# Reshaping a minibinder against an archaeal HEPN domain

The starting design is an 88-residue minibinder that lays two of its helices against a helical HEPN domain-containing protein from a Candidatus Aenigmatarchaeota archaeon.

Target sequence: MTIVTQIDTCGKNYQMWKDRALFTNDISQARKALERAFFWLELKSAFVFLHTIEQTKGNDPETKQKLIRAKINLSKKLNEYSKEILREIETS

Starting binder: EEEEEEEEEKARSPRSRSSSRAKKKELRRKRKELKKALKKSEKFADKIEEKLDQGDFSDDLFEILFELWINVLVILKKLLELLVFLAN

Structure prediction before any mutation:
């Protein structure tokens, strides 16, 4: 349930940033928007992968532990990107 | 980066200056909220990893994992809001 909502959120963000990249006349802003779109797409793909493994192999004891660690690692990747954005704001 | 700030200052009128101050205040609020959510995620992740290392697969582990995933949604929303705010 929760991961389906996360996938949807990432997909909507991908579409929004892709659309901004397509409709801006400024190449620098288009590049920034596209980079953000790629982040959301990669994140969506990771959530989809985790969801698929959970649906197909979630009852396997070895898979359960690996799945929990993968979810933690994905949350850490999201944290690292968020911190990078925060750091860029502080130094600009 | 600094050129963008300088361009905004150059374009400012009295009405635009008031809007820019409000914009800076809102930016600080959004950054604080995102930082708060990031700290929660770190605490949940640390606690889950500790329980995994102990071999603890109790309901408590899964409840914290659920809280981590809910907080991931909060981070996604706050990050989106921040990025949109920066783009405008």
């Amino acid at each position: 349930m929760t991961i389906v909502t996360q996938i949807d959120t990432c997909g909507k963000n991908y579409q929004m940033w892709k659309d901004r990249a397509l409709f801006t006349n400024d190449i620098s802003q288009a590049r920034k928007a596209l980079e953000r779109a790629f982040f959301w797409l990669e994140l969506k793909s990771a959530f989809v992968f985790l969801h698929t493994i959970e649906q197909t192999k979630g009852n396997d004891p070895e898979t359960k532990q690996k799945l929990i660690r993968a979810k933690i690692n994905l949350s850490k990747k999201l944290n690292e990107y968020s911190k990078e954005i925060l750091r860029e704001i502080e130094t600009s | 980066e600094e050129e963008e700030e300088e361009e905004e200052e150059k374009a400012r009128s009295p009405r635009s200056r008031s809007s820019s101050r409000a914009k800076k205040k809102e930016l600080r609020r959004k950054r604080k909220e995102l930082k708060k959510a990031l700290k929660k995620s770190e605490k949940f992740a640390d606690k889950i990893e500790e329980k995994l290392d102990q071999g603890d697969f109790s309901d408590d582990l899964f409840e914290i994992l659920f809280e981590l995933w809910i907080n991931v949604l909060v981070i996604l929303k706050k990050l989106l809001e921040l990025l949109v705010f920066l783009a405008n």

The binder's helix 2 follows the target from Ile68 to Glu90, mixing nonpolar contacts with salt bridges to the target's Arg69, Lys76, Lys83 and Glu90. Helix 3 presents a largely hydrophobic face to the target's Trp17, Trp40, Phe47, Leu78 and Tyr81.

All structures and outcomes here come from calculation, and none has been measured. Each candidate is built on the best design so far, called the reference, and compared with it. Swaps always name binder residues.

## Helix 2 and the tip of helix 3

Glu49→Phe + Ala87→Asp gives a poorer predicted binder than the starting design. In the reference, Glu49 lies against the target's Ile72 and pairs with its Lys76, while Ala87 rests on the target's Trp17. The candidate cannot be placed reliably. Losing a salt bridge or setting a charge beside an aromatic ring could each be responsible.

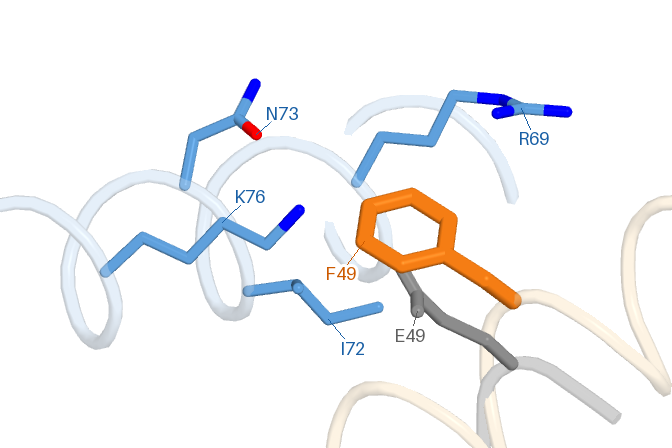
Glu49→Phe near the target's Arg69, Ile72 and Lys76, with the old side chain gray, the new one orange and target residues blue. These views use one predicted model apiece and draw its polar contacts as dashes; some don't hold up in repeat predictions, and the text doesn't count them.

Leu38→Arg + Leu52→Phe also scores below the reference. Arginine keeps leucine's contacts with the target's Asn79 and Ser82 and reaches Lys83, while phenylalanine adds the target's Gln65 to Ile68 and Arg69. Some neighbours gain contacts, but the binder's Glu42 loses its salt bridge to Lys83. A positive charge beside that lysine may be unwelcome, although the swaps cannot be judged separately.

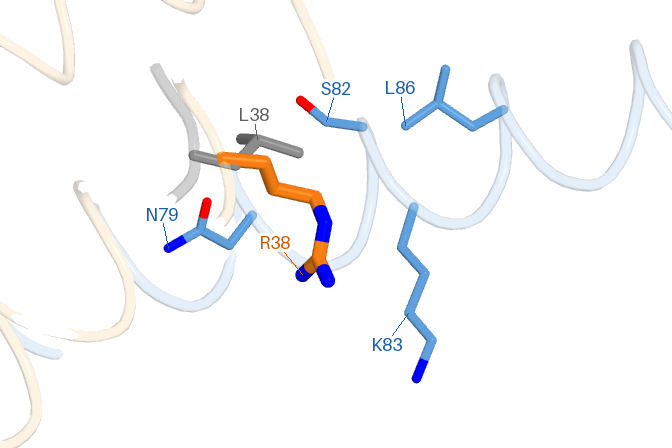
Leu38→Arg beside the target's Asn79, Ser82, Lys83 and Leu86.

## The middle of both helices and their flanks

Val72→Ala is strongly disfavored by the calculation. The valine meets the target's Phe47, and with alanine there the complex has no dependable predicted arrangement. Removing just two methyl groups probably leaves a gap in the hydrophobic centre of the interface.

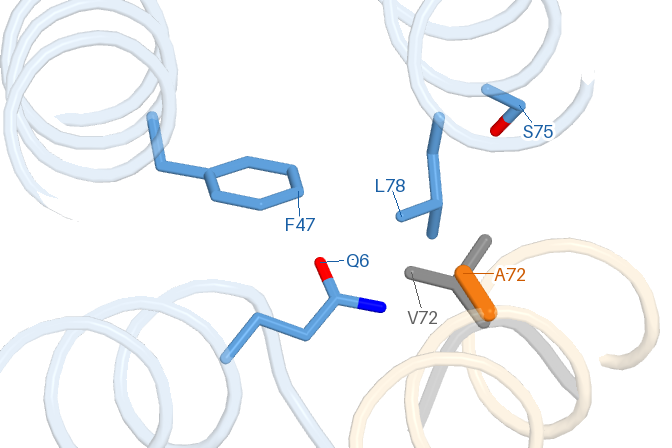
Val72→Ala among the target's Gln6, Phe47, Ser75 and Leu78.

With Leu34→Trp + Ala87→Tyr, the design is far less likely to bind, by the model. Leu34 normally fits against the target's Ser82 and Leu86, and Ala87 against its Trp17. Both now carry large rings, and the docking becomes uncertain. Crowding is plausible at either site.

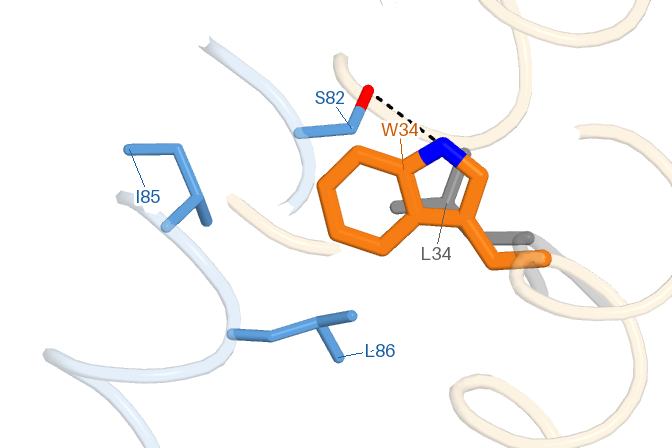
Leu34→Trp next to the target's Ser82, Ile85 and Leu86.

Ser41→His + Leu73→Gln scores below the reference. Ser41 only grazes the target's Ser75 and Asn79, whereas Leu73 leans on its Thr5 and Gln6. One swap adds bulk and the other polarity, but with no trustworthy placement of the candidate, the cause stays open.

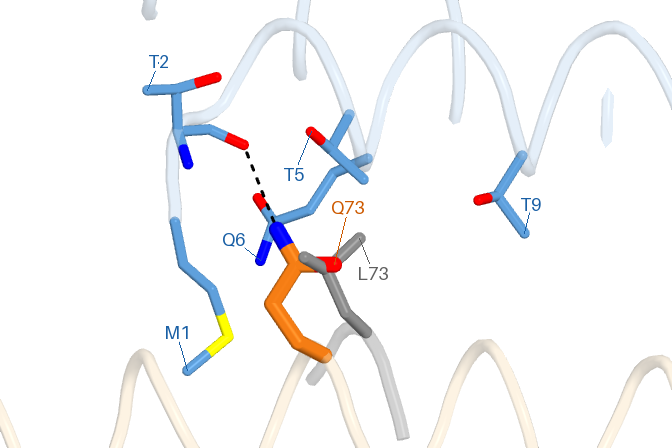
Leu73→Gln facing the target's Met1, Thr2, Thr5, Gln6 and Thr9.

Leu38→His, on its own, is a poorer predicted binder. Histidine retains the target's Asn79 and Ser82, reaches Lys83 and even hydrogen-bonds to Ser82. Nearby, however, the binder's Leu34 comes away from Ser82 and its Arg31 from the target's Ile89. As with arginine, a larger polar side chain seems to disturb its neighbours, and a new hydrogen bond does not compensate.

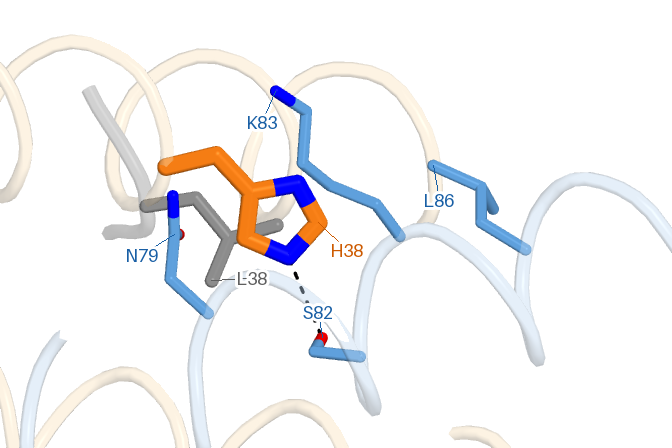
Leu38→His beside the target's Asn79, Ser82, Lys83 and Leu86.

The pair Leu73→Lys + Leu79→Ser scores far below the reference. Leu79 had nestled among the target's Trp40, Tyr81 and Ile85, and Leu73 against its Thr5 and Gln6. No convincing complex emerges. Serine would leave that aromatic pocket underfilled, which makes it a natural suspect, but the lysine may contribute too.

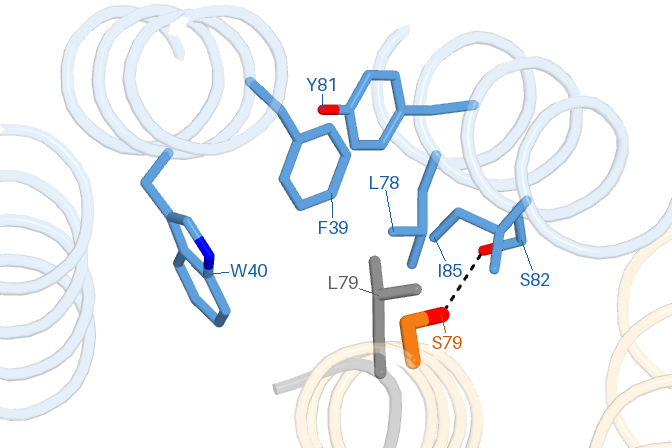
Leu79→Ser among the target's Phe39, Trp40, Leu78, Tyr81 and Ile85.

Leu73→Ala is favored by the calculation and becomes the reference. Alanine gives up the target's Thr5 and Gln6 and touches only Met1. The binder's Trp69 also leaves Gln6, losing a backbone hydrogen bond, and picks up the target's Leu74. Perhaps a small side chain lets helix 3 settle more comfortably beside the target's first helix.

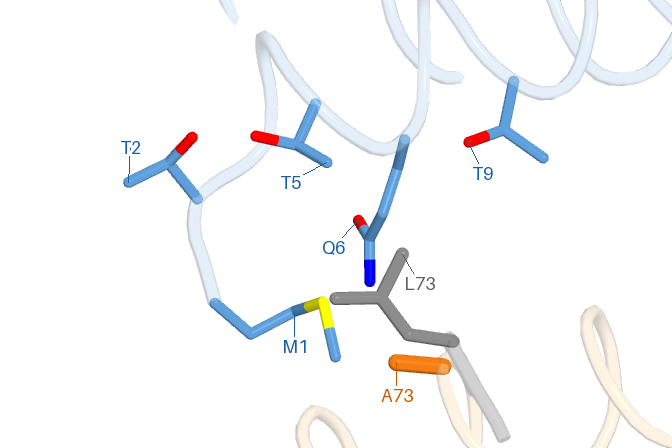
Leu73→Ala facing the target's Met1, Thr2, Thr5, Gln6 and Thr9.

Ala73→Met scores below this new reference. Methionine keeps the target's Met1 and recovers Thr5 and Gln6, so it touches more and still fares worse. Together with the leucine, glutamine and lysine results, this suggests that a long side chain is a liability here.

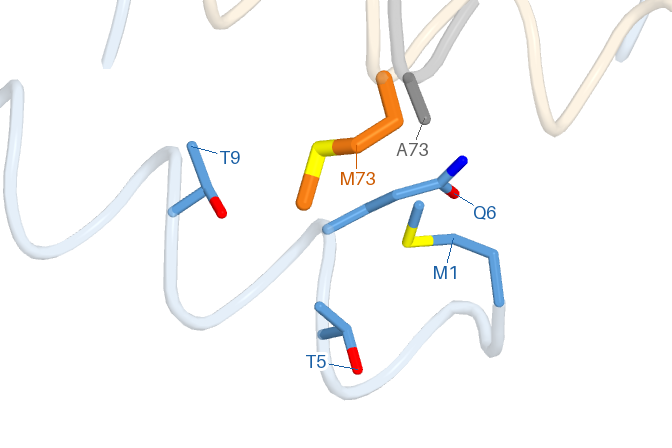
Ala73→Met near the target's Met1, Thr5, Gln6 and Thr9.

## Along the target's long C-terminal helix

Ile48→Phe makes a much poorer predicted binder. Isoleucine contacts the target's Ile72, and the ring extends to its Ile68 as well, while the binder's Leu68 loses the target's Ser75. The ring may wedge the helices apart, but these modest changes do not explain so large a drop.

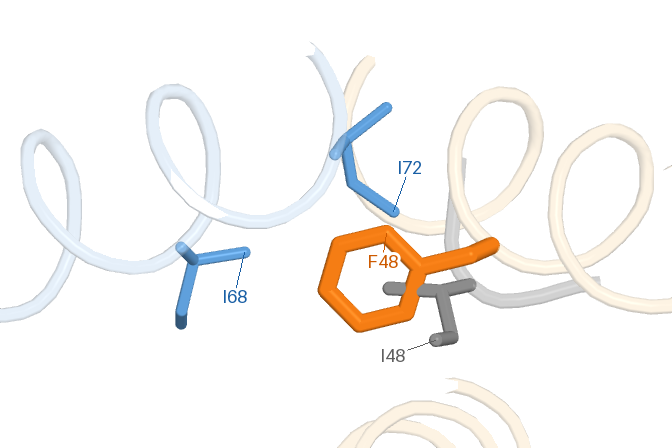
Ile48→Phe against the target's Ile68 and Ile72.

The model finds Arg31→Ser + Leu38→Val more likely to bind, and both swaps are carried forward. Arg31 had lain along the target's Leu86 and Ile89 and formed a salt bridge with Glu90. Serine drops the bridge and merely brushes the two aliphatic residues. Valine keeps the target's Asn79 and trades Ser82 for Lys83. A compact residue at 38 would fit the arginine and histidine results, though neither swap is tested alone.

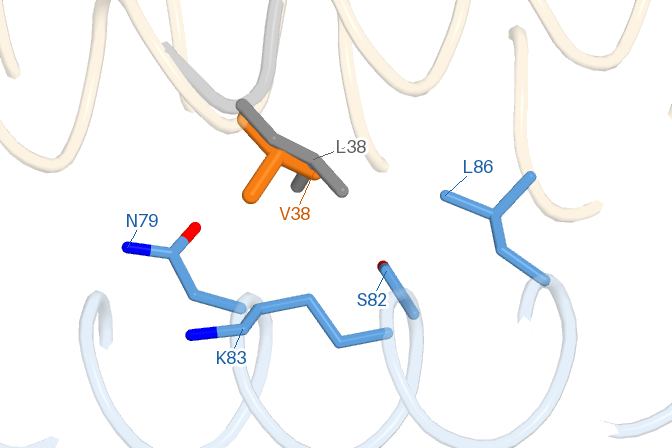
Leu38→Val beside the target's Asn79, Ser82, Lys83 and Leu86.

Phe62→Tyr scores above the reference and replaces it. Either ring, near the start of helix 3, rests on the target's Ile68, and no hydrogen bond appears for the new hydroxyl. The only other change is that the binder's Ala73 leaves the target's Met1, so the contacts do not account for the gain.

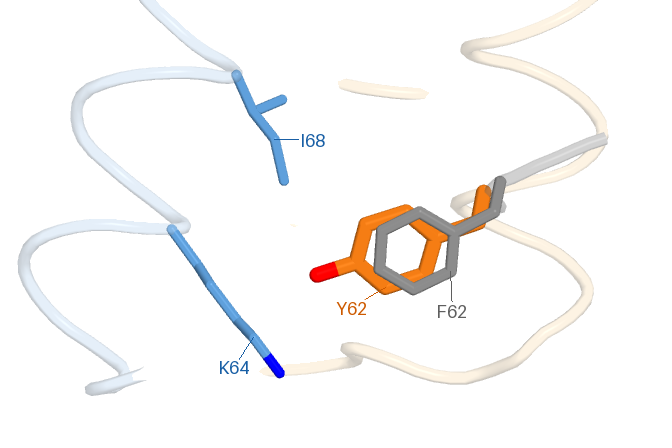
Phe62→Tyr near the target's Lys64 and Ile68.

## The binding face of helix 3

Leu76→Met yields a better predicted binder and is kept. Leucine already touches the target's Gln6, Trp40, Phe47 and Leu78, and methionine holds all of these while reaching Leu43. Its longer, flexible, unbranched chain probably fills this hydrophobic pocket more completely.

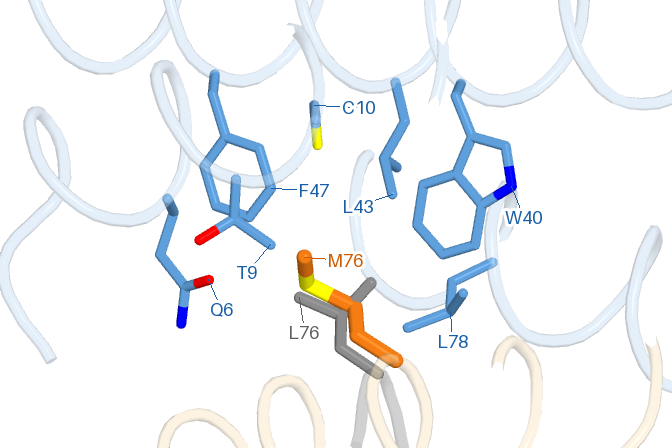
Leu76→Met among the target's Gln6, Trp40, Leu43, Phe47 and Leu78.

Ile75→Lys scores about level with the reference and is not adopted. Lysine preserves the contact with the target's Leu78 and hydrogen-bonds to its Ser75 and Asn79. The binder's Ser41 loses its own bond to Asn79, while its Glu42 is no longer close to the target's like-charged Glu80. The gains and losses appear to cancel.

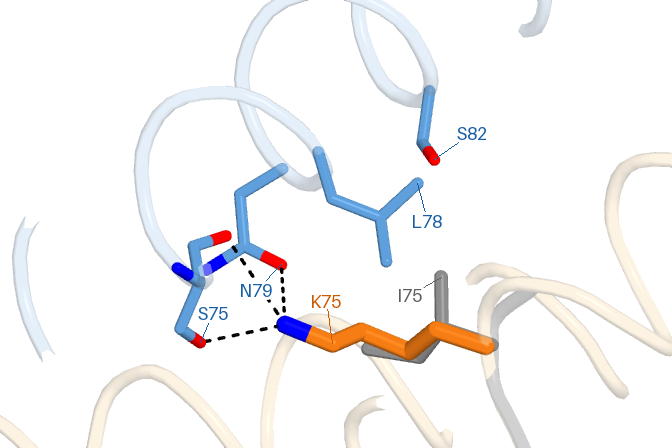
Ile75→Lys beside the target's Ser75, Leu78, Asn79 and Ser82.

The calculation is essentially indifferent to Ala87→Ser, so alanine stays. Serine remains on the target's Trp17 and adds a hydrogen bond to its Arg20. At this edge of the interface, such a bond may be worth little more than the bonds to water it replaces.

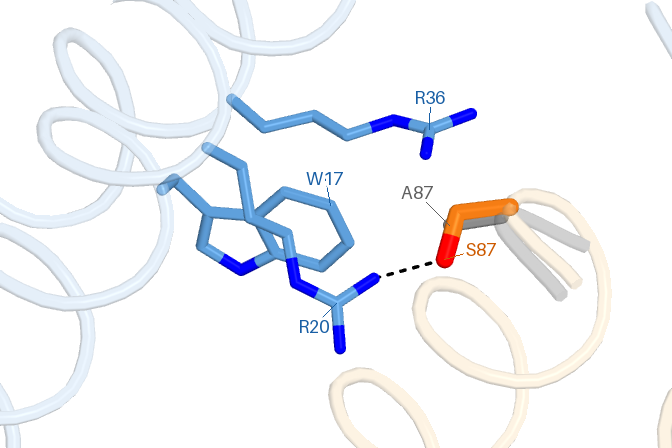
Ala87→Ser near the target's Trp17, Arg20 and Arg36.

Trp69→Glu is about as likely to bind as the reference, by the model, and tryptophan is retained. The indole spreads over the target's Phe47, Leu50, Lys71 and Leu74. Glutamate keeps only Lys71, but forms a salt bridge with it, which seems to offset the lost nonpolar surface.

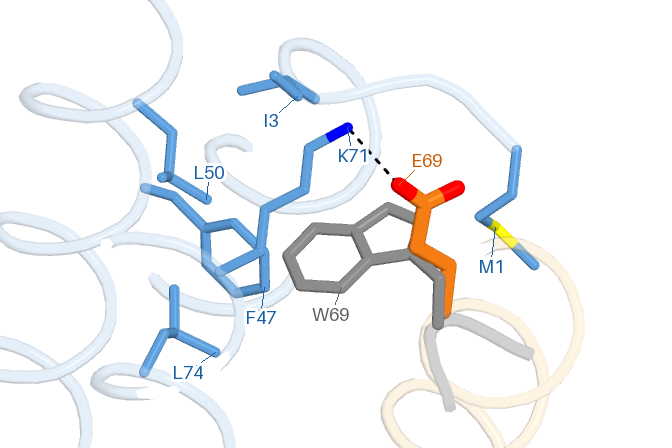
Trp69→Glu among the target's Phe47, Leu50, Lys71 and Leu74.

Trp69→Asp likewise scores about even and leaves the reference unchanged. The shorter acid also exchanges the broad ring contact for a salt bridge to the target's Lys71. Elsewhere the binder's Phe57 and Tyr62 leave the target's Ile68, while its Met76 gains Thr9 and its Val84 gains Met16. Ion pairing with that lysine appears to be a workable alternative to hydrophobic cover.

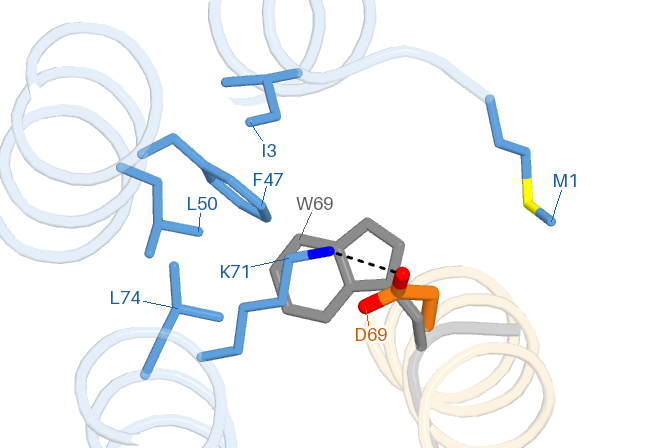
Trp69→Asp among the target's Phe47, Leu50, Lys71 and Leu74.

## The assembled interface

The best design carries Arg31→Ser + Leu38→Val + Phe62→Tyr + Leu73→Ala + Leu76→Met. It is a far better predicted binder than the starting design, and its interface is modelled with confidence.

Final binder: EEEEEEEEEKARSPRSRSSSRAKKKELRRKSKELKKAVKKSEKFADKIEEKLDQGDFSDDLYEILFELWINVAVIMKKLLELLVFLAN

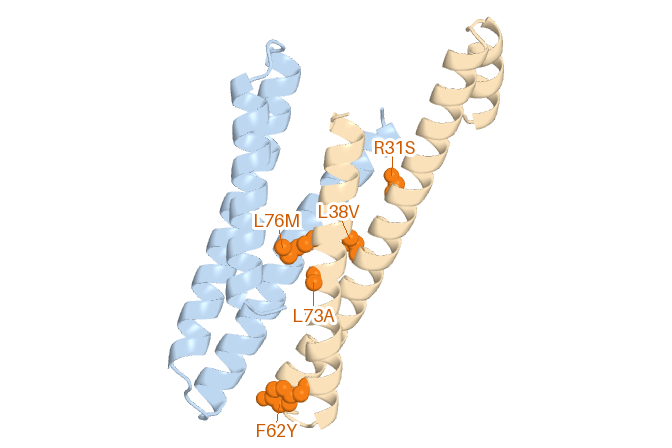
The final complex, with the target pale blue, the binder pale orange and the side chains that differ from the start as orange spheres.

## What this target wants from a binder

The predictions favor a well-filled hydrophobic seam along helix 3. The binder's Val72, which ends up against the target's Ser75 and Leu78, should keep its bulk, and methionine at 76 suits the pocket formed by the target's Trp40, Leu43, Phe47 and Leu78. The binder's Leu79 and Leu83 continue the seam toward the target's Tyr81 and Trp17, although Leu79 is changed only in a pair and Leu83 never.

Beside the seam, the calculation prefers restraint: alanine at binder position 73, isoleucine rather than phenylalanine at 48, and valine at 38 together with serine at 31. Tyrosine is favored at 62 for unclear reasons. The binder's Lys35, Glu42, Glu49 and Asp53 retain salt bridges to the target's Glu90, Lys83, Lys76 and Arg69, respectively, though none is tested alone. There is latitude at binder position 69 for tryptophan or an acid, at 75 for isoleucine or lysine, and at 87 for alanine or serine.

The predictions argue against hollowing out the seam, lengthening the side chain at 73, or putting large polar residues at 38. Extra contacts and hydrogen bonds are no guarantee of better predicted binding, and seem to help only when the side chain fits without unsettling its neighbours.